The target is DNA-binding protein HU.

Target sequence: MDLQTISKKQLVAEVAQTVEMTQKDAGAVIDEFIRLIGKYLSENKEVSIPKFGLFHNSLRGARTMKNLKTGQMYTASPVYVPILRFYDGIKEEINQSLKPEQPQ

Starting nanobody, numbered sequentially along its chain: QVQLVESGGGLVQAGGSLRLSCAASGSIIRTNATGWYRQAPGKQRELVATIFFLDFTIYADSVKGRFTISRDNAKNTVYLQMNSLKPEDTAVYYCRHLQTEGETILQYWGQGTQVTVSS

A model of the two together, with the target as the first chain:
Amino acid sequence: MDLQTISKKQLVAEVAQTVEMTQKDAGAVIDEFIRLIGKYLSENKEVSIPKFGLFHNSLRGARTMKNLKTGQMYTASPVYVPILRFYDGIKEEINQSLKPEQPQ
Amino acid sequence: QVQLVESGGGLVQAGGSLRLSCAASGSIIRTNATGWYRQAPGKQRELVATIFFLDFTIYADSVKGRFTISRDNAKNTVYLQMNSLKPEDTAVYYCRHLQTEGETILQYWGQGTQVTVSS
């Protein structure tokens, strides 16, 4: 199954046409949105968009790993992992549109 | 192919109400934007209201609090409830649907319905 990837440029064009602005202005708004998400995640804050989802960090603790090439054990440092958790409303809308086939 | 048919326009006195309907024939992709535009004599067409995925909405400042856009996906119909109408709301109201096919954004327009608000 070949999945189509929609580019940022195409998203900008669709936003611009939908809300009646130039692509330059729509692009600036989208860039600022992305910047603000990154800013608040870097401050370990959450961004909630009603009906859509929650941007937040998950902390992965230190863990023991094995180097697959050398076989040596090492400790991987804790890291924050950015996460988007979709709310139920968007999941329901997606499944109403796609209607996945039943497994056999 | 999508065809859009507006209805519900007419003559109404200031302060009155009208409800416009935009019925679509054919398959509408419900995640795409559908909205209402208007064009008054001697003016450029302007956005009135748009409804998006998850029922997010946008309104022109001039109609906020007076107009409400909504939709009924089972009927493939988008509505514009217009309350507290003013003479400056007089215009031809058009329904527009955007539909993305591949990398192309298609616009579908209805024929328009006249709304006339007498003082």
């Amino acid at each position: 199954m070949d999945l189509q990837t929609i580019s940022k440029k195409q998203l900008v064009a669709e936003v611009a046409q939908t809300v009646e602005m130039t692509q330059k202005d729509a692009g600036a708004v989208i860039d600022e949105f992305i910047r603000l998400i990154g800013k608040y995640l870097s401050e370990n804050k959450e961004v909630s968009i009603p009906k859509f989802g929650l941007f937040h960090n998950s902390l992965r603790g230190a863990r023991t790993m094995k180097n697959l090439k050398t076989g040596q054990m090492y400790t991987a440092s804790p890291v924050y992992v950015p996460i988007l958790r979709f709310y139920d409303g968007i999941k329901e809308e997606i499944n109403q549109s796609l209607k996945p086939e039943q497994p056999q | 192919q999508v065809q859009l048919v507006e209805s519900g326009g007419g003559l109404v006195q200031a302060g009155g109400s009208l409800r416009l309907s935009c019925a679509a024939s054919g398959s509408i992709i419900r995640t795409n934007a559908t909205g209402w535009y208007r064009q008054a004599p001697g003016k450029q067409r302007e956005l009135v209201a748009t409804i998006f995925f998850l029922d997010f909405t946008i309104y022109a400042d001039s109609v906020k609090g007076r107009f409400t856009i909504s939709r009924d996906n089972a009927k493939n119909t988008v509505y514009l409830q217009m309350n507290s109408l003013k003479p400056e709301d007089t215009a031809v109201y058009y329904c527009r649907h955007l539909q993305t096919e591949g990398e192309t954004i298609l616009q579908y327009w209805g024929q328009g319905t006249q709304v006339t608000v007498s003082s």

All structures and binding outcomes here are computed predictions, and none has been measured.

## Round 1: Positions 105 and 107

How would you rate changing the binder's isoleucine 105 to glutamine and glutamine 107 to alanine, both in CDR3?

Prediction: beneficial, most likely, and this becomes the running best.

Ile105 rests against the target's Ala13, Glu14 and Gln17. Gln105 hydrogen bonds to target Gln17, Thr18 and the Glu14 backbone, so an amide seems to suit this polar helix face. Ala107 only grazes Gln17, and binder Leu98 loses its packing there. We cannot yet divide the credit.

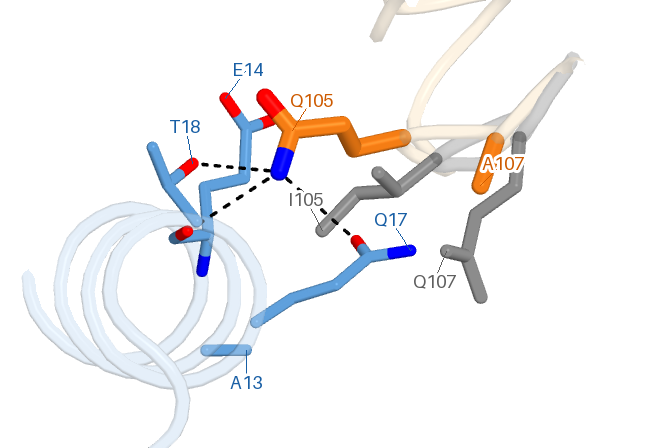
Isoleucine 105 to glutamine and glutamine 107 to alanine, with old side chains gray, new ones orange, and target Ala13, Glu14, Gln17 and Thr18 blue. The close-ups each come from a single predicted structure, whose polar contacts are dashed; the discussion ignores those that don't recur across predictions.

## Round 2: Positions 30 and 54

What do arginine 30 to lysine in CDR1 and leucine 54 to tyrosine in CDR2 do to recognition of the target?

Prediction: recognition suffers badly, and both are dropped.

Binder Arg30 forms a salt bridge with target Glu93, while Leu54 nestles among target Lys51, Phe52, Ile90 and Glu93. The variant cannot be placed reliably, so we have no new contacts to read. Tyrosine may be too bulky, but lysine could also contribute.

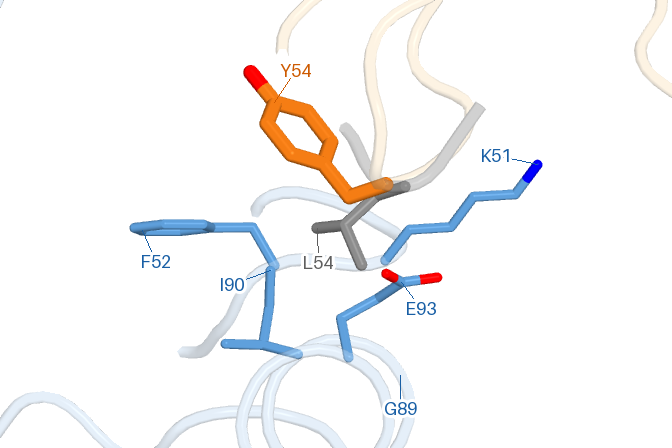
Leucine 54 to tyrosine, with target Lys51, Phe52, Gly89, Ile90 and Glu93.

## Round 3: Positions 58 and 100

Is binding lost with isoleucine 58 to phenylalanine in CDR2 and threonine 100 to arginine in CDR3?

Prediction: no, it is preserved at about the same level, and the running best stands.

Binder Arg100 turns a hydrogen bond with target Glu14 into a salt bridge. Ile58 only brushes target Val19, and Phe58 finds no lasting contact, though binder Leu47 and Phe52 now reach that valine. These new contacts bring no clear net gain.

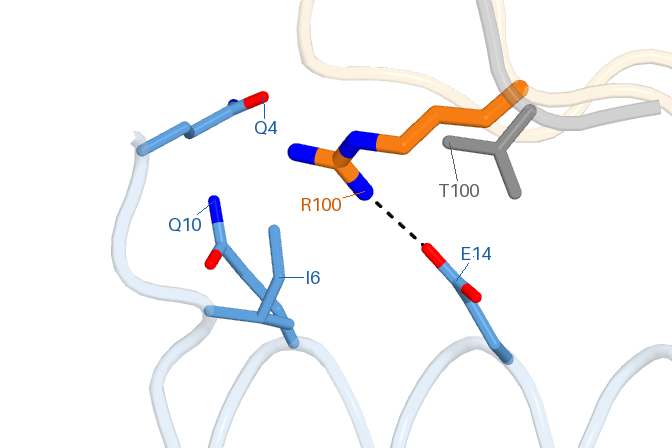
Threonine 100 to arginine, with target Gln4, Ile6, Gln10 and Glu14.

## Round 4: Positions 30 and 31

Do arginine 30 to lysine and threonine 31 to valine, both in CDR1, improve binding?

Prediction: no, they make it worse, and neither is kept.

Lys30 retains the positive charge but loses the salt bridge to target Glu93 and only skims Gln96. Val31 gives up threonine's faint contact with target Ser97, and binder Gln105 loses its backbone hydrogen bond to Gln17. Arginine's reach may matter, though the paired replacement leaves that uncertain.

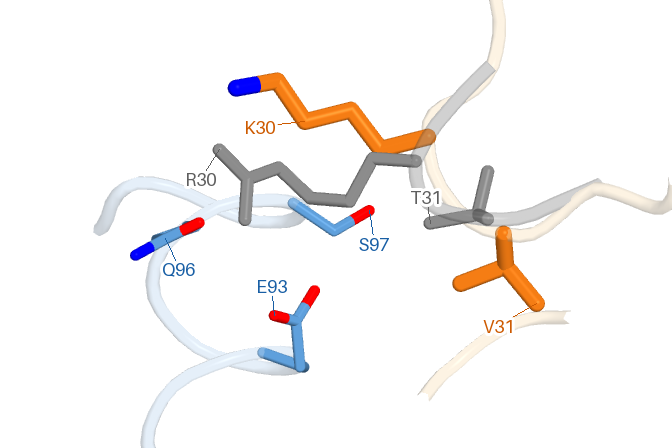
Arginine 30 to lysine and threonine 31 to valine, with target Glu93, Gln96 and Ser97.

## Round 5: Position 105

How does returning glutamine 105 to isoleucine look for binding?

Prediction: poor, as binding deteriorates, so glutamine stays.

Ile105 lies against target Ala13, Glu14 and Gln17 but forms none of glutamine's hydrogen bonds. Binder Arg96 also loses its bond to the target's Thr18 backbone, and extra packing by binder Ile58 and Leu98 does not compensate. This single replacement shows that position 105 matters in itself, probably through hydrogen bonding.

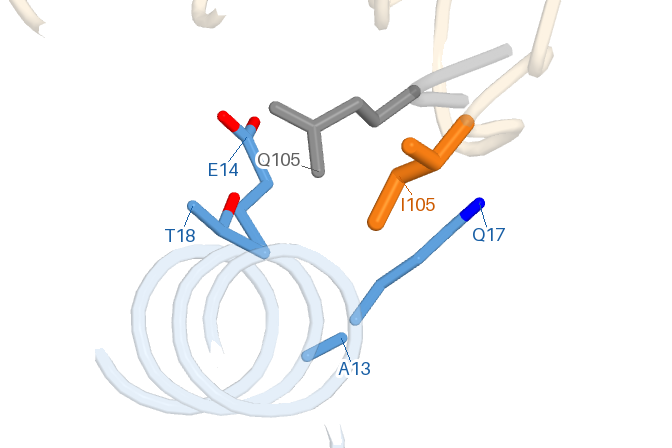
Glutamine 105 to isoleucine, with target Ala13, Glu14, Gln17 and Thr18.

## Round 6: Positions 30 and 52

How would you rate arginine 30 to tyrosine in CDR1 with phenylalanine 52 to tryptophan in CDR2?

Prediction: harmful to binding, most likely, and we keep neither.

Binder Tyr30 trades the salt bridge with target Glu93 for a hydrogen bond to the Gln96 backbone, and binder Arg71 pairs with Glu93 instead. Trp52 leans on target Thr18 as phenylalanine does. Binder Leu54 loses its contact with Glu93, while Arg96 and Gln105 each lose a hydrogen bond. Either ring could be responsible.

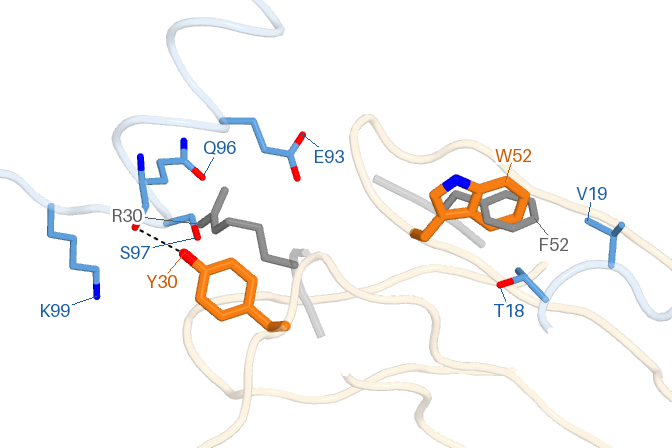
Arginine 30 to tyrosine and phenylalanine 52 to tryptophan, with target Thr18, Val19, Glu93 and Gln96.

## Round 7: Position 54

What is the effect of leucine 54 to glutamine on recognition?

Prediction: recognition suffers, and leucine remains.

Gln54 hydrogen bonds to the backbones of target Lys51 and Gly89 and still touches Ile90 and Glu93, but it loses leucine's contact with the target's Phe52. Binder Gln105 also loses its backbone bond to Gln17. This partly hydrophobic site appears to value a well-fitted nonpolar side chain above an extra hydrogen bond.

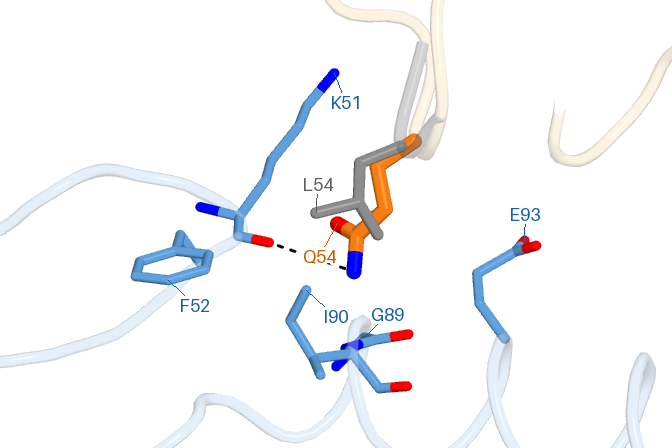
Leucine 54 to glutamine, with target Lys51, Phe52, Gly89, Ile90 and Glu93.

## Round 8: Position 53

Is binding lost with phenylalanine 53 to tyrosine in CDR2?

Prediction: no, it is essentially preserved, and the running best is unchanged.

Both rings lie against target Ile90 and Glu93. The added hydroxyl makes no new bond to the target, which suggests that the shared ring does the work.

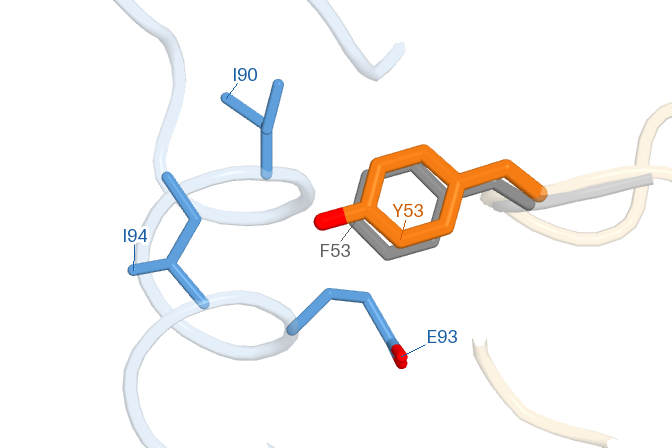
Phenylalanine 53 to tyrosine, with target Ile90, Glu93 and Ile94.

## Round 9: Positions 28 and 100

Do isoleucine 28 to threonine in CDR1 and threonine 100 to arginine in CDR3 improve binding?

Prediction: yes, and both join the running best.

Binder Arg100 again replaces a hydrogen bond to target Glu14 with a salt bridge, while neither residue at 28 holds a contact with the target. The charge pair is a tempting explanation, but it also appears in the neutral round 3, so we cannot credit arginine alone.

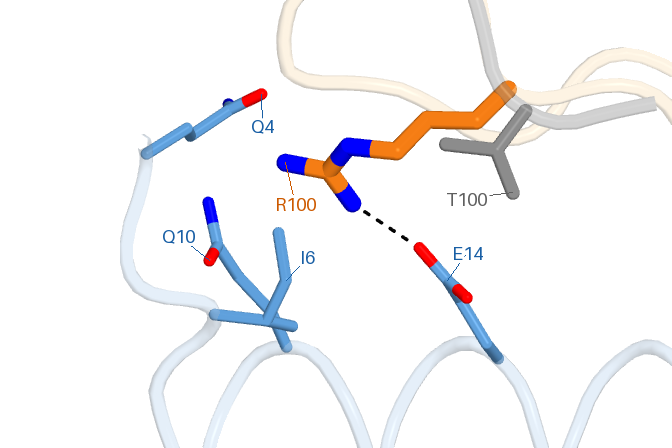
Threonine 100 to arginine, with target Gln4, Ile6, Gln10 and Glu14.

## Round 10: Position 53

How does phenylalanine 53 to valine look for binding?

Prediction: unfavorable, with weaker binding, so phenylalanine stays.

Val53 still touches target Glu93 but no longer reaches Ile90, and added packing of binder Arg30 on Glu93 does not make up for it. Since tyrosine is tolerated, the position probably needs a side chain large enough to cover Ile90.

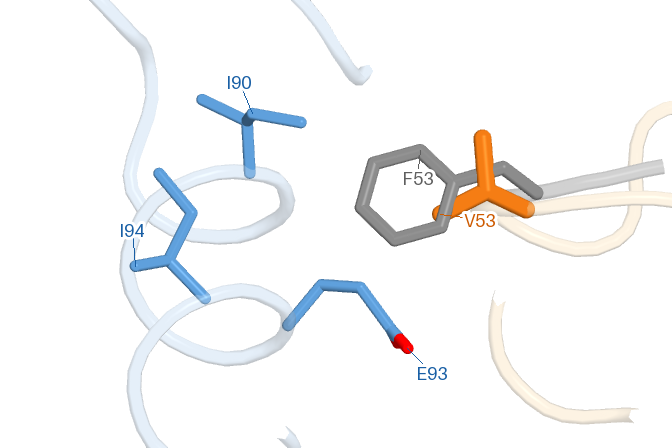
Phenylalanine 53 to valine, with target Ile90, Glu93 and Ile94.

## Round 11: Position 103

How would you rate glutamate 103 to serine in CDR3?

Prediction: neutral for binding, most likely, and it is not adopted.

Binder Glu103 hardly meets target Gln10, whereas Ser103 hydrogen bonds to it through its backbone. A bond at the edge of an interface competes with water and may be worth little.

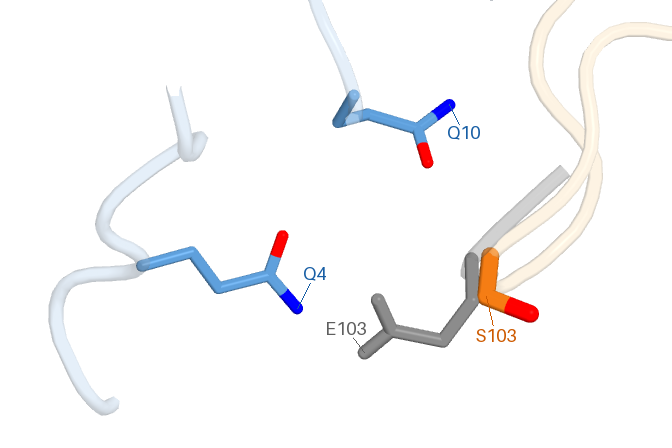
Glutamate 103 to serine, with target Gln4 and Gln10.

## Round 12: Position 52

What does the binder's phenylalanine 52 to isoleucine do to recognition?

Prediction: recognition improves, giving a new running best.

The phenylalanine presses against target Thr18, while isoleucine makes only glancing contact, so the contacts do not explain the gain. A smaller side chain might let its neighbors settle better, but that is conjecture.

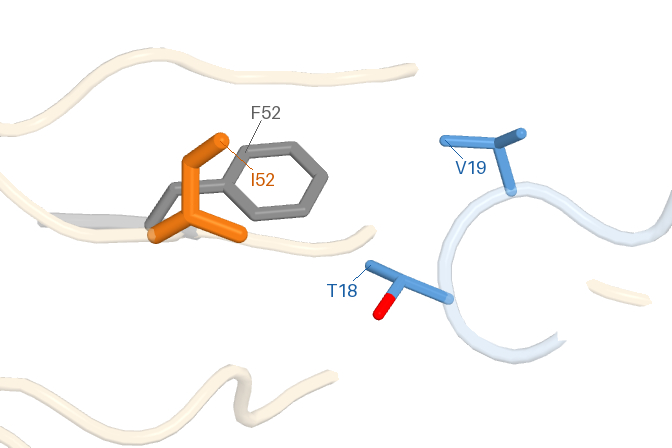
Phenylalanine 52 to isoleucine, with target Thr18 and Val19.

## Round 13: Position 58

Is binding lost with isoleucine 58 to phenylalanine on its own?

Prediction: no, binding is gained, and Phe58 is carried forward.

Binder Ile58 scarcely reaches target Val19, but the larger ring now sits against it, plausibly burying more nonpolar surface. In round 3 the same ring finds no such contact. Positions 28 and 52 have changed since then, and the smaller Ile52 may leave it room.

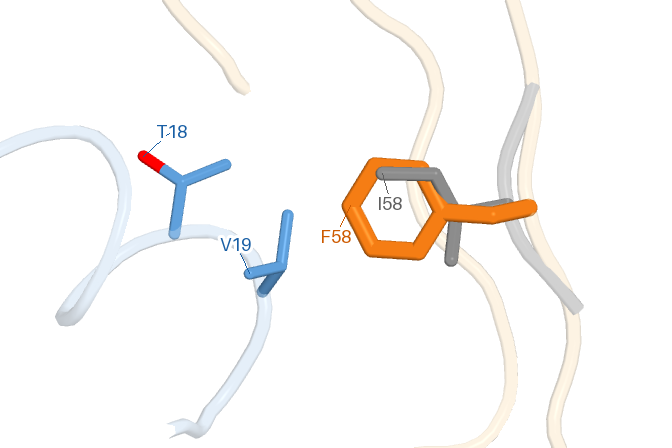
Isoleucine 58 to phenylalanine, with target Thr18 and Val19.

## Round 14: Position 103

Does glutamate 103 to serine improve binding in the updated running best?

Prediction: no, it is roughly neutral, and glutamate is retained.

Binder Glu103 just brushes target Gln10, and this time serine has no consistent contact. With or without a hydrogen bond the outcome is similar, so this position seems to contribute little.

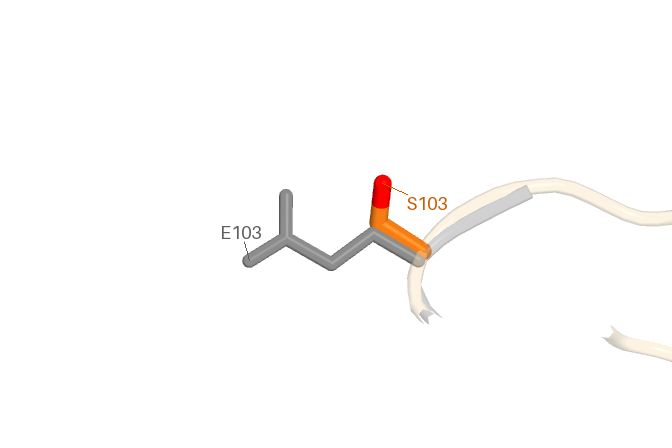
Glutamate 103 to serine, with no target residue close enough to be drawn.

## Round 15: Positions 53 and 98

How do phenylalanine 53 to tyrosine in CDR2 and leucine 98 to aspartate in CDR3 look for binding?

Prediction: very poor, with a large decline, and both are discarded.

Tyr53 keeps the contacts with target Ile90 and Glu93. Asp98 exchanges leucine's packing on target Gln17 and Thr18 for a hydrogen bond to Gln17. Binder Arg96 and Gln105 each lose a hydrogen bond, and Phe56 slips off target Lys51. Because tyrosine alone is neutral in round 8, aspartate is the likelier cause, perhaps by putting charge where nonpolar cover is needed.

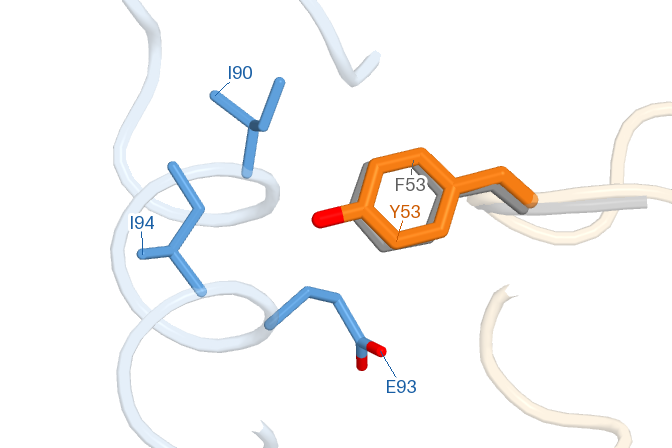
Phenylalanine 53 to tyrosine, with target Ile90, Glu93 and Ile94.

## Round 16: Positions 54 and 102

How would you rate leucine 54 to serine in CDR2 with glycine 102 to alanine in CDR3?

Prediction: very harmful to binding, most likely, and the running best stands.

Ser54 loses leucine's packing and its backbone hydrogen bond to target Lys51. Ala102 gives up glycine's slight contact with target Gln4. Binder Phe58 leaves target Val19, although binder Leu47 reaches it and Arg71 pairs with target Glu93. An underfilled site at 54 is a plausible cause, but alanine could also strain its loop.

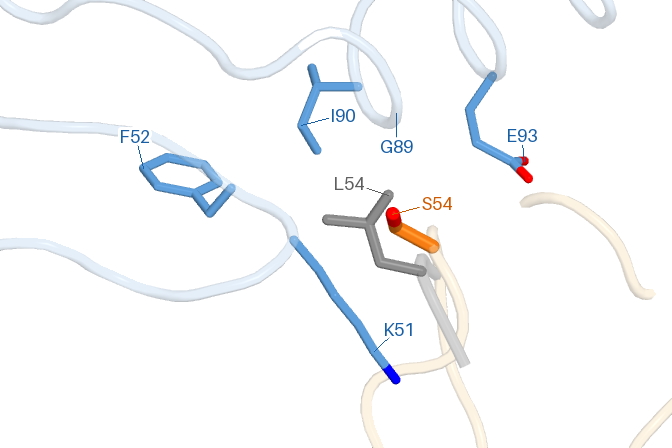
Leucine 54 to serine, with target Lys51, Phe52, Gly89, Ile90 and Glu93.

## What does this target want?

The overall best design comes from round 13 and carries Thr28, Ile52, Phe58, Arg100, Gln105 and Ala107. It is predicted to bind far better than the start, with a confidently modelled interface.

Final sequence: QVQLVESGGGLVQAGGSLRLSCAASGSTIRTNATGWYRQAPGKQRELVATIIFLDFTFYADSVKGRFTISRDNAKNTVYLQMNSLKPEDTAVYYCRHLQREGETQLAYWGQGTQVTVSS

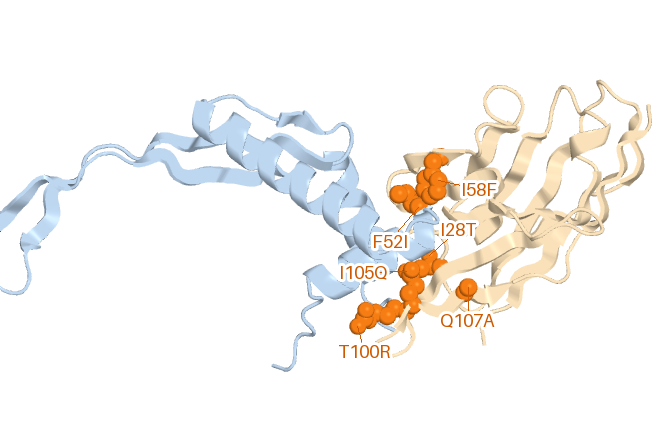
The final complex, with the target pale blue, the binder pale orange and side chains that differ from the start as orange spheres.

The predictions favor nonpolar side chains of the right size in CDR2: an aromatic ring at 53 over target Ile90, leucine at 54 against the target's Phe52 and Ile90, and phenylalanine at 58 on Val19, alongside isoleucine at 52. Binder Phe56, never varied, covers target Lys51.

Along the target's Glu14 to Thr18 stretch, they favor a hydrogen-bonding glutamine at 105 beside a nonpolar leucine at 98. Binder arginines 30, 96 and 100 pair with target Glu93, Glu20 and Glu14 respectively, and framework Tyr37 also bonds to Glu20, though none of these is tested alone.

The predictions argue against shrinking position 53, making 54 polar or returning 105 to isoleucine. On the less direct evidence of paired replacements, they also discourage a bulky ring at 54, an acid at 98 and giving up Arg30.